The starting design is a 71-residue minibinder that lays its third and fourth helices against a helical patch of a YbgA family protein from Streptococcus. Every structure and binding outcome described here is a computational prediction, not a measurement.

Target sequence: MTNHHLKKAQKEWAYHKYWVMGHSQYHYNQIRLLFKGNEWDTDKDDLFWSYIEDAKTLEPTKETLTTAFQHMWGYFKKEATSNEKVAYKTYIENAFFYQKELAQLIKELAVKYQKDYLFNSKFFDEGF

Starting binder sequence: SAKKELEKLQKKYSTKEVKSFVRFLLSKGGKLSEKDHKEIKRMMEELRANGVTDEDVALLQHYTNEIIKAQ

Computed backbone of the complex, before any changes:
């Protein structure tokens, strides 16, 4: 298939990536496998959206929330202030209980430190 | 020190809500029931409504817990 269809699909995946990770490690991994190789066809496109829809039916867990927030925190750990690191440390110890606080913190940091990948994402638009 | 940092936050937000939050956490000594967790969330929302930033709410909680651990 053409490079154009793959590039469009990669853009859609970049938008959905952390949101899917917060809902399902399984679906996150399955979508990553779809992008192995250099072609994107109708079958892969249908599977991609099917996995997105399946992930919508799953509620975040302590494990998926912790994983998603830890991966997003990686964008900030070298730039974050001592107070920001303390705030993250406090909330991540109970990611399920503090998921709203973590989401707000990560969104604020994405804007402050100009992390385009994060503030242009489904997570930024909707949370979990 | 944790005590010094907590005092800075209490001076920055010299309000009854901050004092109540710290006092509540201290009174529990790190032993929190389900009822206590619900109350903490309510107090955190009250702090935010009174202009305490999300970062400073987390710091209030962190440094109070550090004081508890040192006892």
């Amino acid at each position: 298939m053409t490079n154009h269809h793959l590039k469009k699909a990669q853009k859609e995946w970049a938008y959905h990536k952390y949101w899917v990770m917060g809902h399902s490690q399984y679906h996150y991994n399955q979508i990553r496998l779809l992008f192995k190789g250099n072609e994107w066809d109708t079958d892969k496109d249908d599977l991609f959206w099917s996995y997105i829809e399946d992930a919508k039916t799953l509620e975040p867990t302590k494990e998926t929330l912790t994983t998603a927030f830890q991966h997003m925190w990686g964008y900030f750990k070298k730039e974050a202030t001592s107070n920001e690191k303390v705030a993250y440390k406090t909330y991540i110890e109970n990611a399920f209980f503090y998921q709203k606080e973590l989401a707000q913190l990560i969104k604020e940091l994405a804007v402050k430190y100009q992390k385009d990948y994060l503030f242009n994402s489904k997570f930024f638009d909707e949370g979990f | 020190s944790a005590k010094k940092e907590l005092e800075k936050l209490q001076k920055k937000y010299s309000t009854k809500e901050v004092k109540s939050f710290v006092r509540f956490l201290l009174s529990k000594g790190g032993k929190l029931s389900e009822k206590d967790h619900k109350e903490i969330k309510r107090m955190m929302e009250e702090l935010r409504a009174n202009g305490v930033t999300d970062e400073d709410v987390a710091l209030l909680q962190h440094y109070t817990n550090e004081i508890i651990k040192a006892q």

On the binder's helix 3, H37 rests on target F97, and M44 lies against target Y91, Y98 and E101. Binder K41 hydrogen-bonds to the backbone of F97 and, like binder R48, forms a salt bridge with E101.

On helix 4, binder D54 makes a backbone hydrogen bond to target Y91, and binder Q61 hydrogen-bonds to target Y98. Binder A58 sits against target A87 and Y91, while binder E55, L59 and H62 together cover target N83 and V86. Each mutant is made from the best design so far and compared with it.

## Mutant 1: H37→L

With H37→L, computed binding goes up sharply, and the edit is kept. Leucine rests on target F97 as histidine did, and may suit that nonpolar ring better. On helix 4, binder A58 also gains contact with target T90 and a backbone hydrogen bond to Y91, so the benefit may lie in how the whole binder settles.

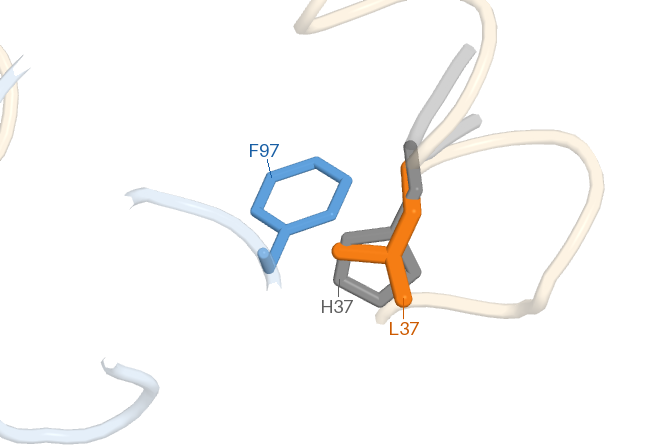
H37→L beside target F97, with the old side chain in gray, the new one in orange and target residues in blue. Only one of the repeated predictions is pictured each time, with dashes for its possible hydrogen bonds; some don't hold up in repeat predictions, and the text doesn't count them.

## Mutant 2: K41→D + L59→R

K41→D + L59→R sends computed binding far down and is discarded. The binder can no longer be placed reliably. Aspartate would put a negative charge near target E101, the lysine's former salt-bridge partner, and arginine would bring a long, charged chain to where leucine covered target N83 and V86. Either could be responsible.

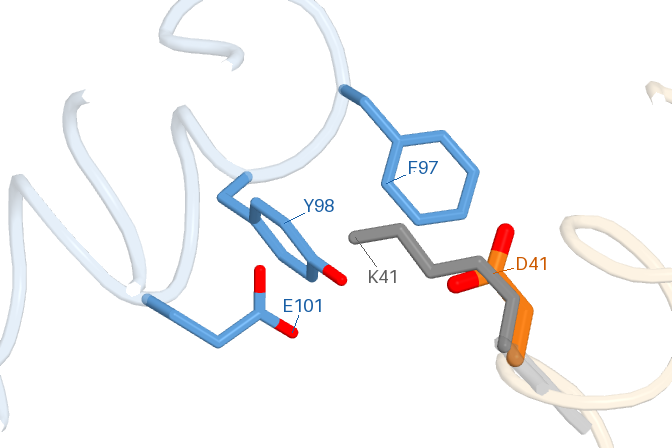
K41→D overlaid on the earlier design's pose, with target F97, Y98 and E101.

## Mutant 3: K41→M + V57→I

Computed binding goes down steeply with K41→M + V57→I, so neither edit stays. No dependable pose emerges. Methionine cannot reproduce the lysine's polar bonds to target F97 and E101, while isoleucine enlarges a helix 4 residue that only grazed target Y91. Lost bonds and crowding are both plausible causes.

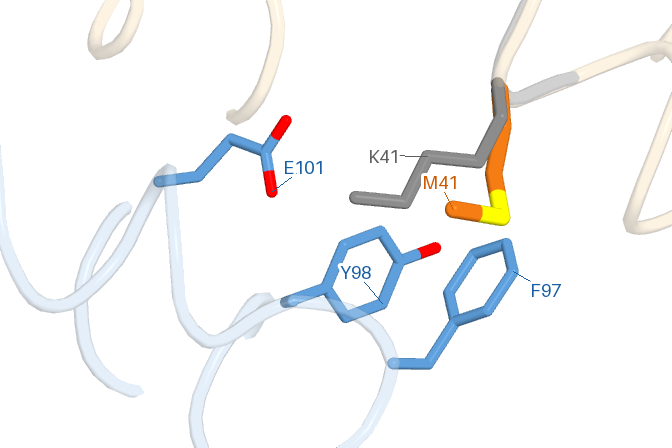
K41→M superimposed on the earlier pose, near target F97, Y98 and E101.

## Mutant 4: L37→Y + Q61→I

L37→Y + Q61→I takes computed binding up, and both edits carry forward. Tyrosine maintains the contact with target F97. On helix 4, isoleucine gives up the glutamine's hydrogen bond to target Y98 and leans on T90, whose methyl group offers a nonpolar partner. Binder I40 also comes against F97. The gain cannot be assigned to one edit.

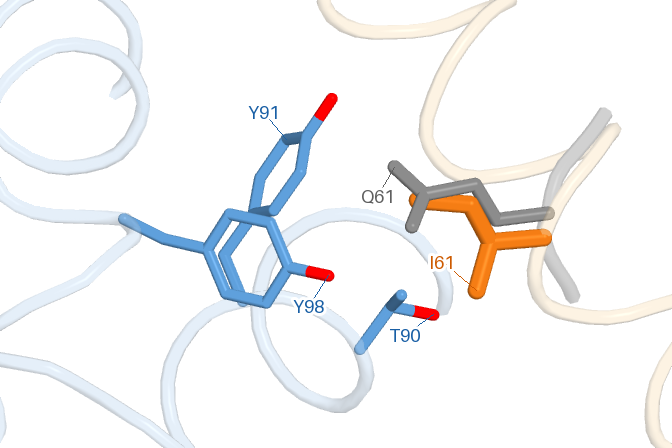
Q61→I with target T90, Y91 and Y98.

## Mutant 5: Y37→I + E45→D

After Y37→I + E45→D, computed binding goes down a long way, and the pair is dropped. The binder's placement becomes uncertain. Its Y37 lay on target F97, whereas its E45 only brushed target K100. Isoleucine branches close to the backbone and may fit F97 poorly, and aspartate is a weaker helix former than glutamate, but neither explanation is tested alone.

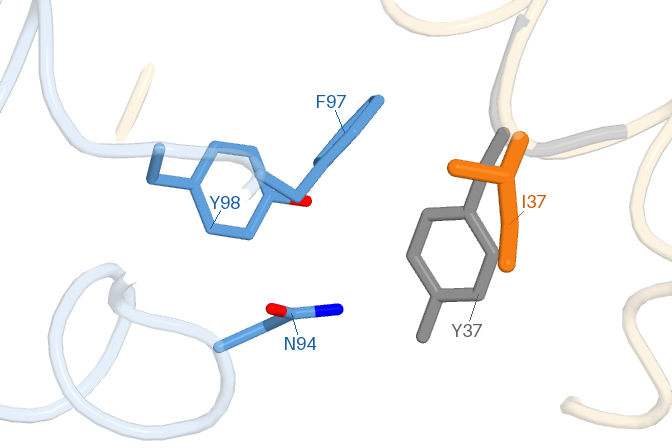
Y37→I laid onto the earlier pose, with target N94, F97 and Y98.

## Mutant 6: E45→L + E55→D

The pair E45→L + E55→D drives computed binding far down and is set aside. There is no trustworthy pose to inspect. Binder E45 had little contact with target K100, while binder E55 lay against target N83, near the like charge of E84. Aspartate keeps that charge on a shorter chain and might pack less well, though leucine could also contribute.

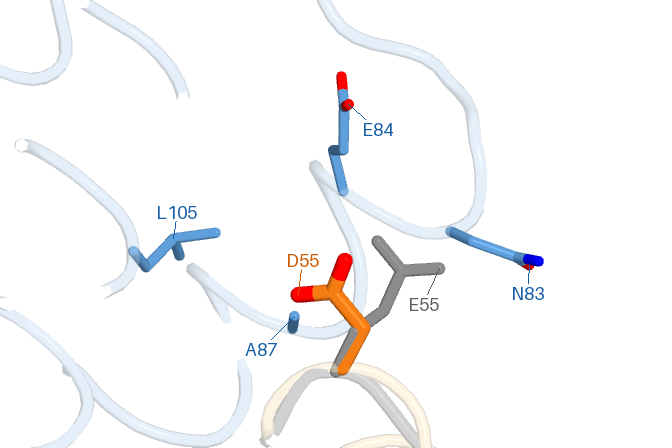
E55→D overlaid on the earlier pose, with target N83, E84, A87 and L105.

## Mutant 7: I40→M + K41→F

With I40→M + K41→F, computed binding goes down heavily, and the mutant is not kept. The binder adopts a different pose in which both residues leave target F97. Binder F41 lies on target N83 and E84, and binder M40 just skims A87 and Y91. Losing the lysine's polar bonds while adding a bulky ring may favor this rearrangement.

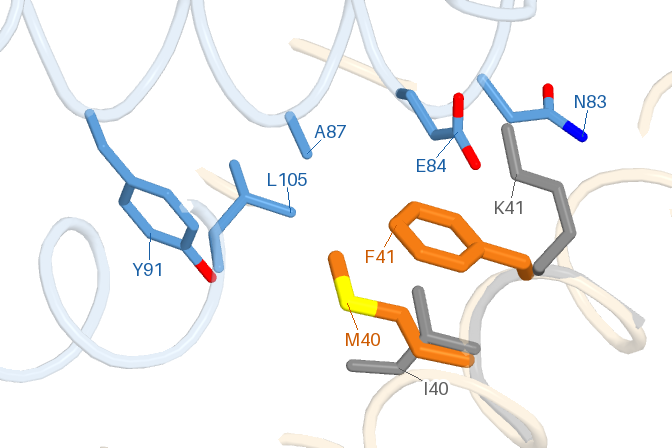
I40→M + K41→F with target N83, E84, A87, Y91 and L105, the old binder laid onto the new pose.

## Mutant 8: I40→Y

I40→Y leaves computed binding about level, so isoleucine stays. Tyrosine reaches beyond target F97 to Y98 and E101, hydrogen-bonding to the latter. Binder L32 gains contact with F97, and binder D54 meets target Q104 but nears the like charge of E108. Meanwhile, binder K41 loses its hold on F97 and binder M44 leaves Y98. Gains and losses appear to cancel.

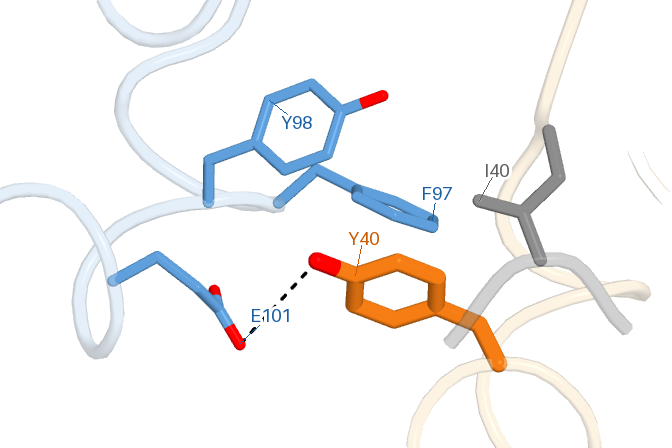
I40→Y with target F97, Y98 and E101.

## Mutant 9: E55→I

Computed binding goes up with E55→I, which joins the best design so far. Glutamate touched target N83 but sat close to the negatively charged E84. Isoleucine keeps the N83 contact and extends to target A87 and L105. It probably helps both by removing repulsion and by covering these nonpolar side chains.

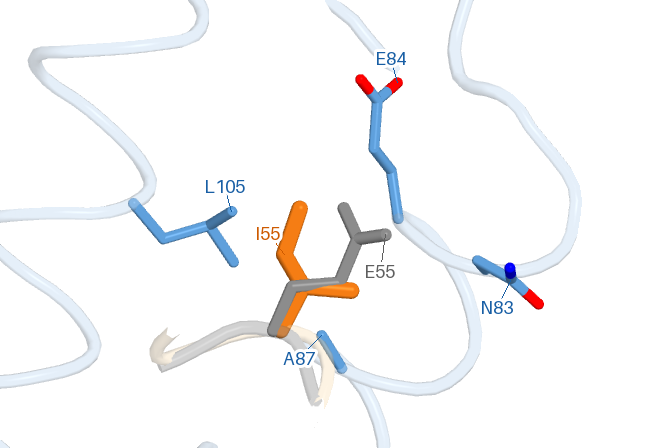
E55→I among target N83, E84, A87 and L105.

## Mutant 10: H62→Y

H62→Y makes little difference to computed binding and is not adopted. Either ring on helix 4 rests against target V86, and the larger tyrosine finds no additional partner.

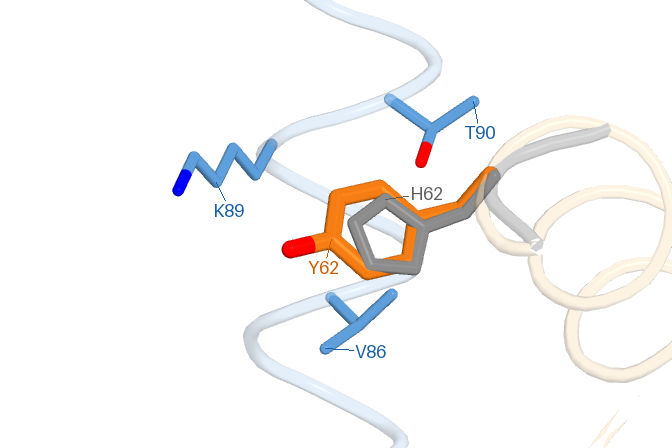
H62→Y with target V86, K89 and T90.

## Mutant 11: Y37→F + R48→Y

Computed binding holds steady with Y37→F + R48→Y, and neither edit is retained. Phenylalanine touches target N94 as well as F97. Tyrosine forfeits the arginine's salt bridge to target E101 and makes only glancing contact, while binder D54 gains a hydrogen bond to target Y91. The salt bridge seems dispensable, or else is compensated.

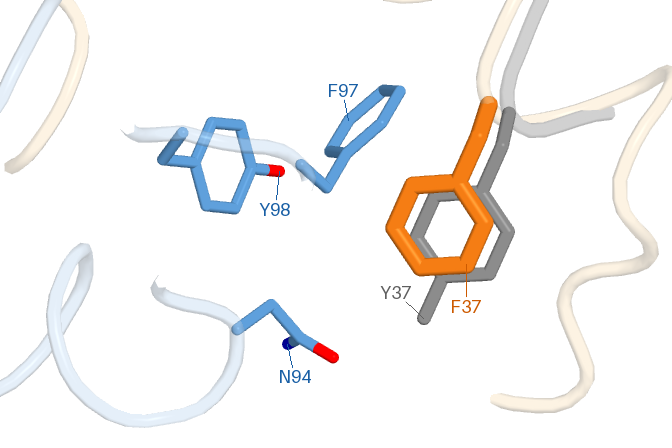
Y37→F beside target N94, F97 and Y98.

## Mutant 12: Y37→Q

Y37→Q barely moves computed binding, and tyrosine remains. Glutamine also lies against target F97, which suggests that this contact does not need an aromatic partner.

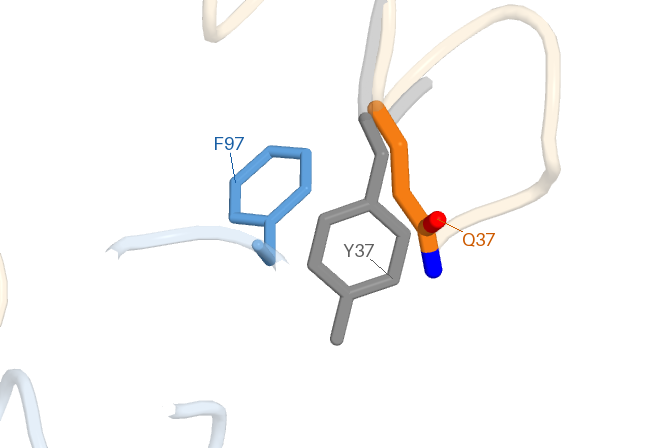
Y37→Q next to target F97.

## Mutant 13: K41→L + L59→V

With K41→L + L59→V, computed binding is essentially unchanged, and the pair is not carried forward. Leucine still touches target F97 but loses the hydrogen bond to its backbone and the salt bridge to E101. Valine keeps target N83 but not V86. Binder Y37 gains target Y98 as binder I61 loses it, and binder M44 gains target Y91. Lysine is thus replaceable here, so its lost bonds alone may not explain the earlier drops.

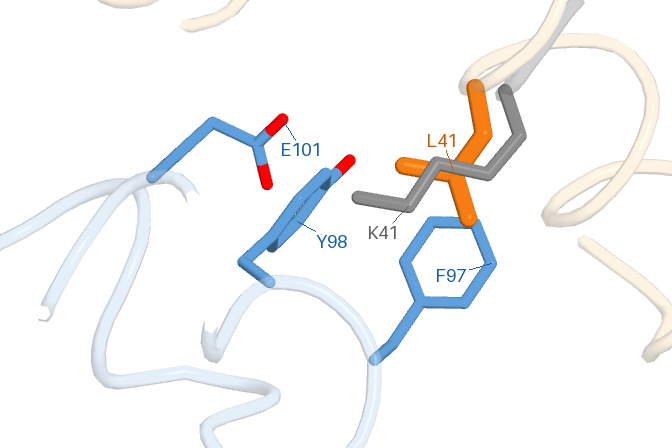
K41→L with target F97, Y98 and E101.

## Mutant 14: A58→T

A58→T brings computed binding down sharply, so alanine stays. Alanine fitted against target A87, T90 and Y91, with a backbone hydrogen bond to Y91. Threonine loses that bond and the T90 contact. Binder D54 also loses its backbone bond to Y91, and binder I55 leaves A87. The branched side chain probably props helix 4 away from the target.

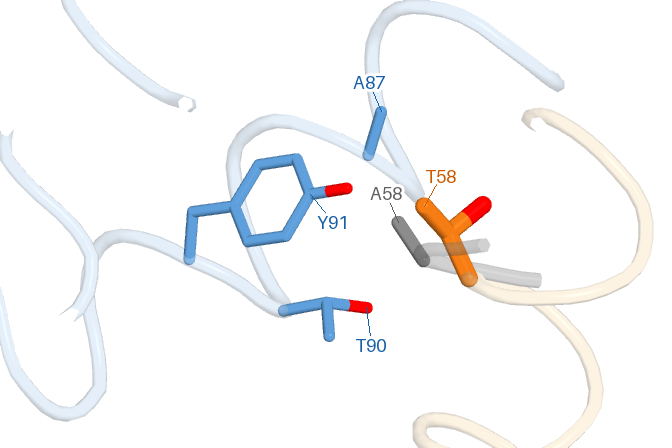
A58→T against target A87, T90 and Y91.

## Mutant 15: I40→M + D54→V

For I40→M + D54→V, computed binding goes up, and both edits are kept. Methionine extends the contact with target F97 to Y98. Valine preserves the backbone hydrogen bond to target Y91 and nestles among Y91, E101, Q104 and L105. Binder R48 loses its salt bridge to E101, while binder E45 escapes that residue's like charge. Broader nonpolar packing is a likely cause, though neither edit is tested alone.

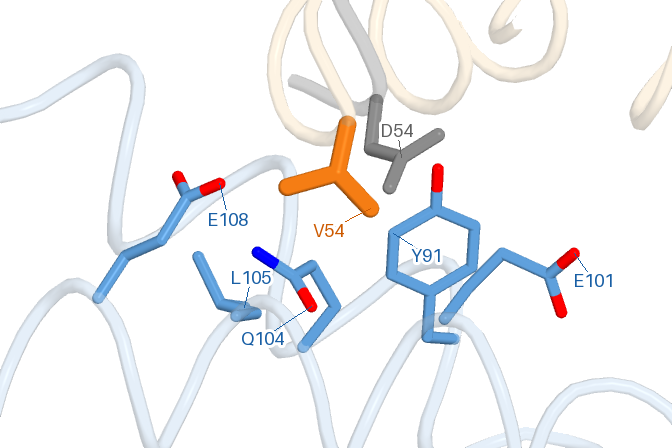
D54→V with target Y91, E101, Q104, L105 and E108.

## Mutant 16: M40→R + M44→R

M40→R + M44→R pushes computed binding far down and is rejected. Binder R40 trades packing against target F97 and Y98 for a hydrogen bond to Y98. Binder R44 keeps the methionine's contacts, adds a salt bridge to target E101 and bonds to the F97 backbone, which binder K41 releases. These bonds presumably do not repay the cost of drawing charged groups out of water onto an aromatic patch.

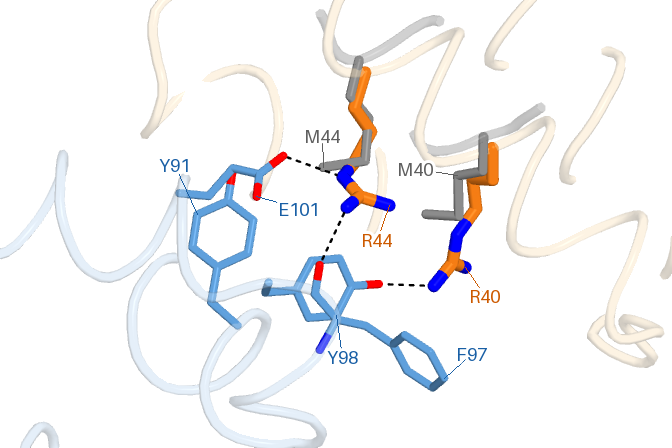
M40→R + M44→R with target Y91, F97, Y98 and E101.

## Mutant 17: Y37→L

Computed binding stays much the same with Y37→L, so tyrosine is retained. Both side chains rest on target F97. Their equivalence here suggests that Q61→I supplied the gain in mutant 4, although the surrounding design has since changed.

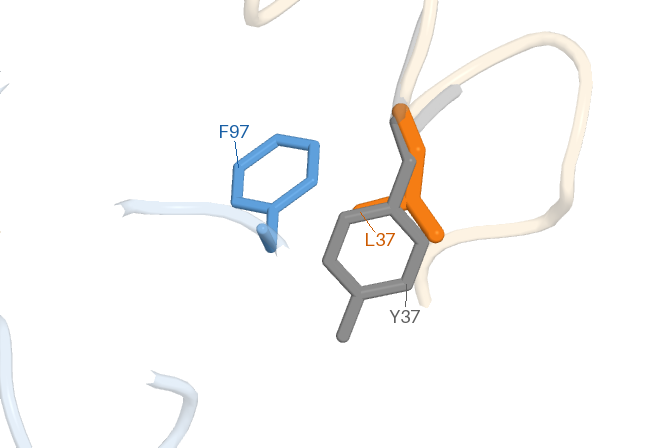
Y37→L beside target F97.

## Mutant 18: E45→Y + R48→T

E45→Y + R48→T has no clear effect on computed binding and is left out. Glutamate formed a salt bridge with target K100, and arginine only skirted target Q104 and E108. Neither replacement makes a lasting contact, and binder V54 loses its packing against target Y91. Both helix 3 positions appear peripheral.

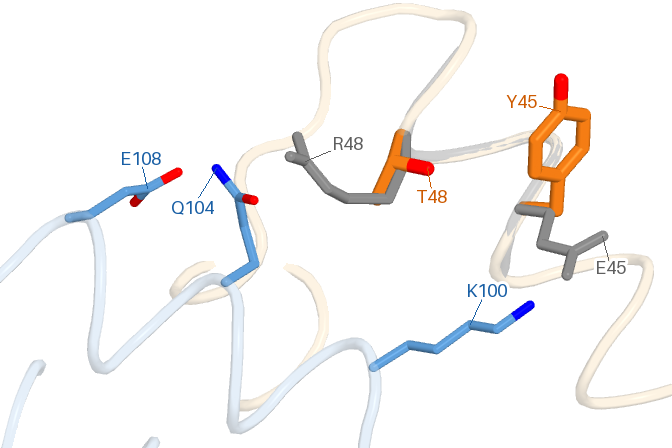
E45→Y + R48→T with target K100, Q104 and E108.

## Mutant 19: Y37→E + I55→V

Y37→E + I55→V leaves computed binding roughly where it was, and neither edit is taken up. Even glutamate maintains the contact with target F97. Valine keeps target N83 and A87 but falls short of L105, and binder R48 gains a salt bridge to target E108 that may offset the loss.

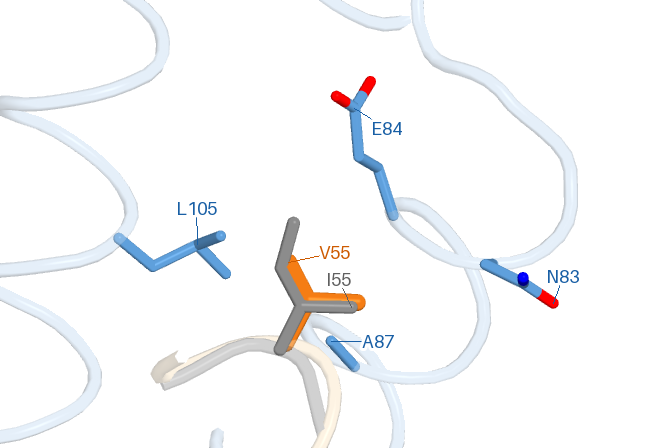
I55→V with target N83, E84, A87 and L105.

## The resulting design

The best design overall is mutant 15: SAKKELEKLQKKYSTKEVKSFVRFLLSKGGKLSEKDYKEMKRMMEELRANGVTVIDVALLIHYTNEIIKAQ

It differs from the start by H37→Y + I40→M + D54→V + E55→I + Q61→I. Its computed binding is far higher, and its interface is predicted with confidence.

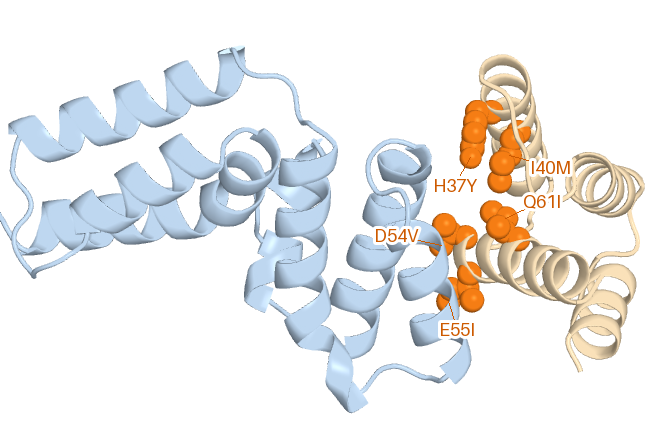
The whole final complex, with the target in pale blue, the binder in pale orange and side chains that differ from the start as orange spheres.

## What this target wants

The predictions favor a close, largely nonpolar fit along binder helix 4. Position 58 suits a small residue, with alanine fitting against target A87, T90 and Y91. Around it, the favored side chains are aliphatic: isoleucine or valine at 55 by target N83 and A87 and, on evidence from paired edits, valine at 54 by Y91 and L105 and isoleucine at 61 by T90 and Y98. Binder L59 and H62 cover target V86.

On helix 3, the predictions favor flexible nonpolar chains such as methionine at 40 and 44, across target F97, Y98 and E101. Binder position 37 keeps its F97 contact with varied chemistry, although leucine does far better than histidine. Lysine at 41 complements the F97 backbone and E101, but leucine is tolerated in one pairing. Binder positions 45 and 48 seem to contribute little directly.

The clearest things to avoid are a branched residue such as threonine at 58, an acid at 55 beside target E84, and arginines at both 40 and 44. Aspartate, methionine or phenylalanine at 41, isoleucine at 37 or 57, aspartate or leucine at 45, and arginine at 59 also warrant caution, although each accompanies a large computed loss only as part of a pair.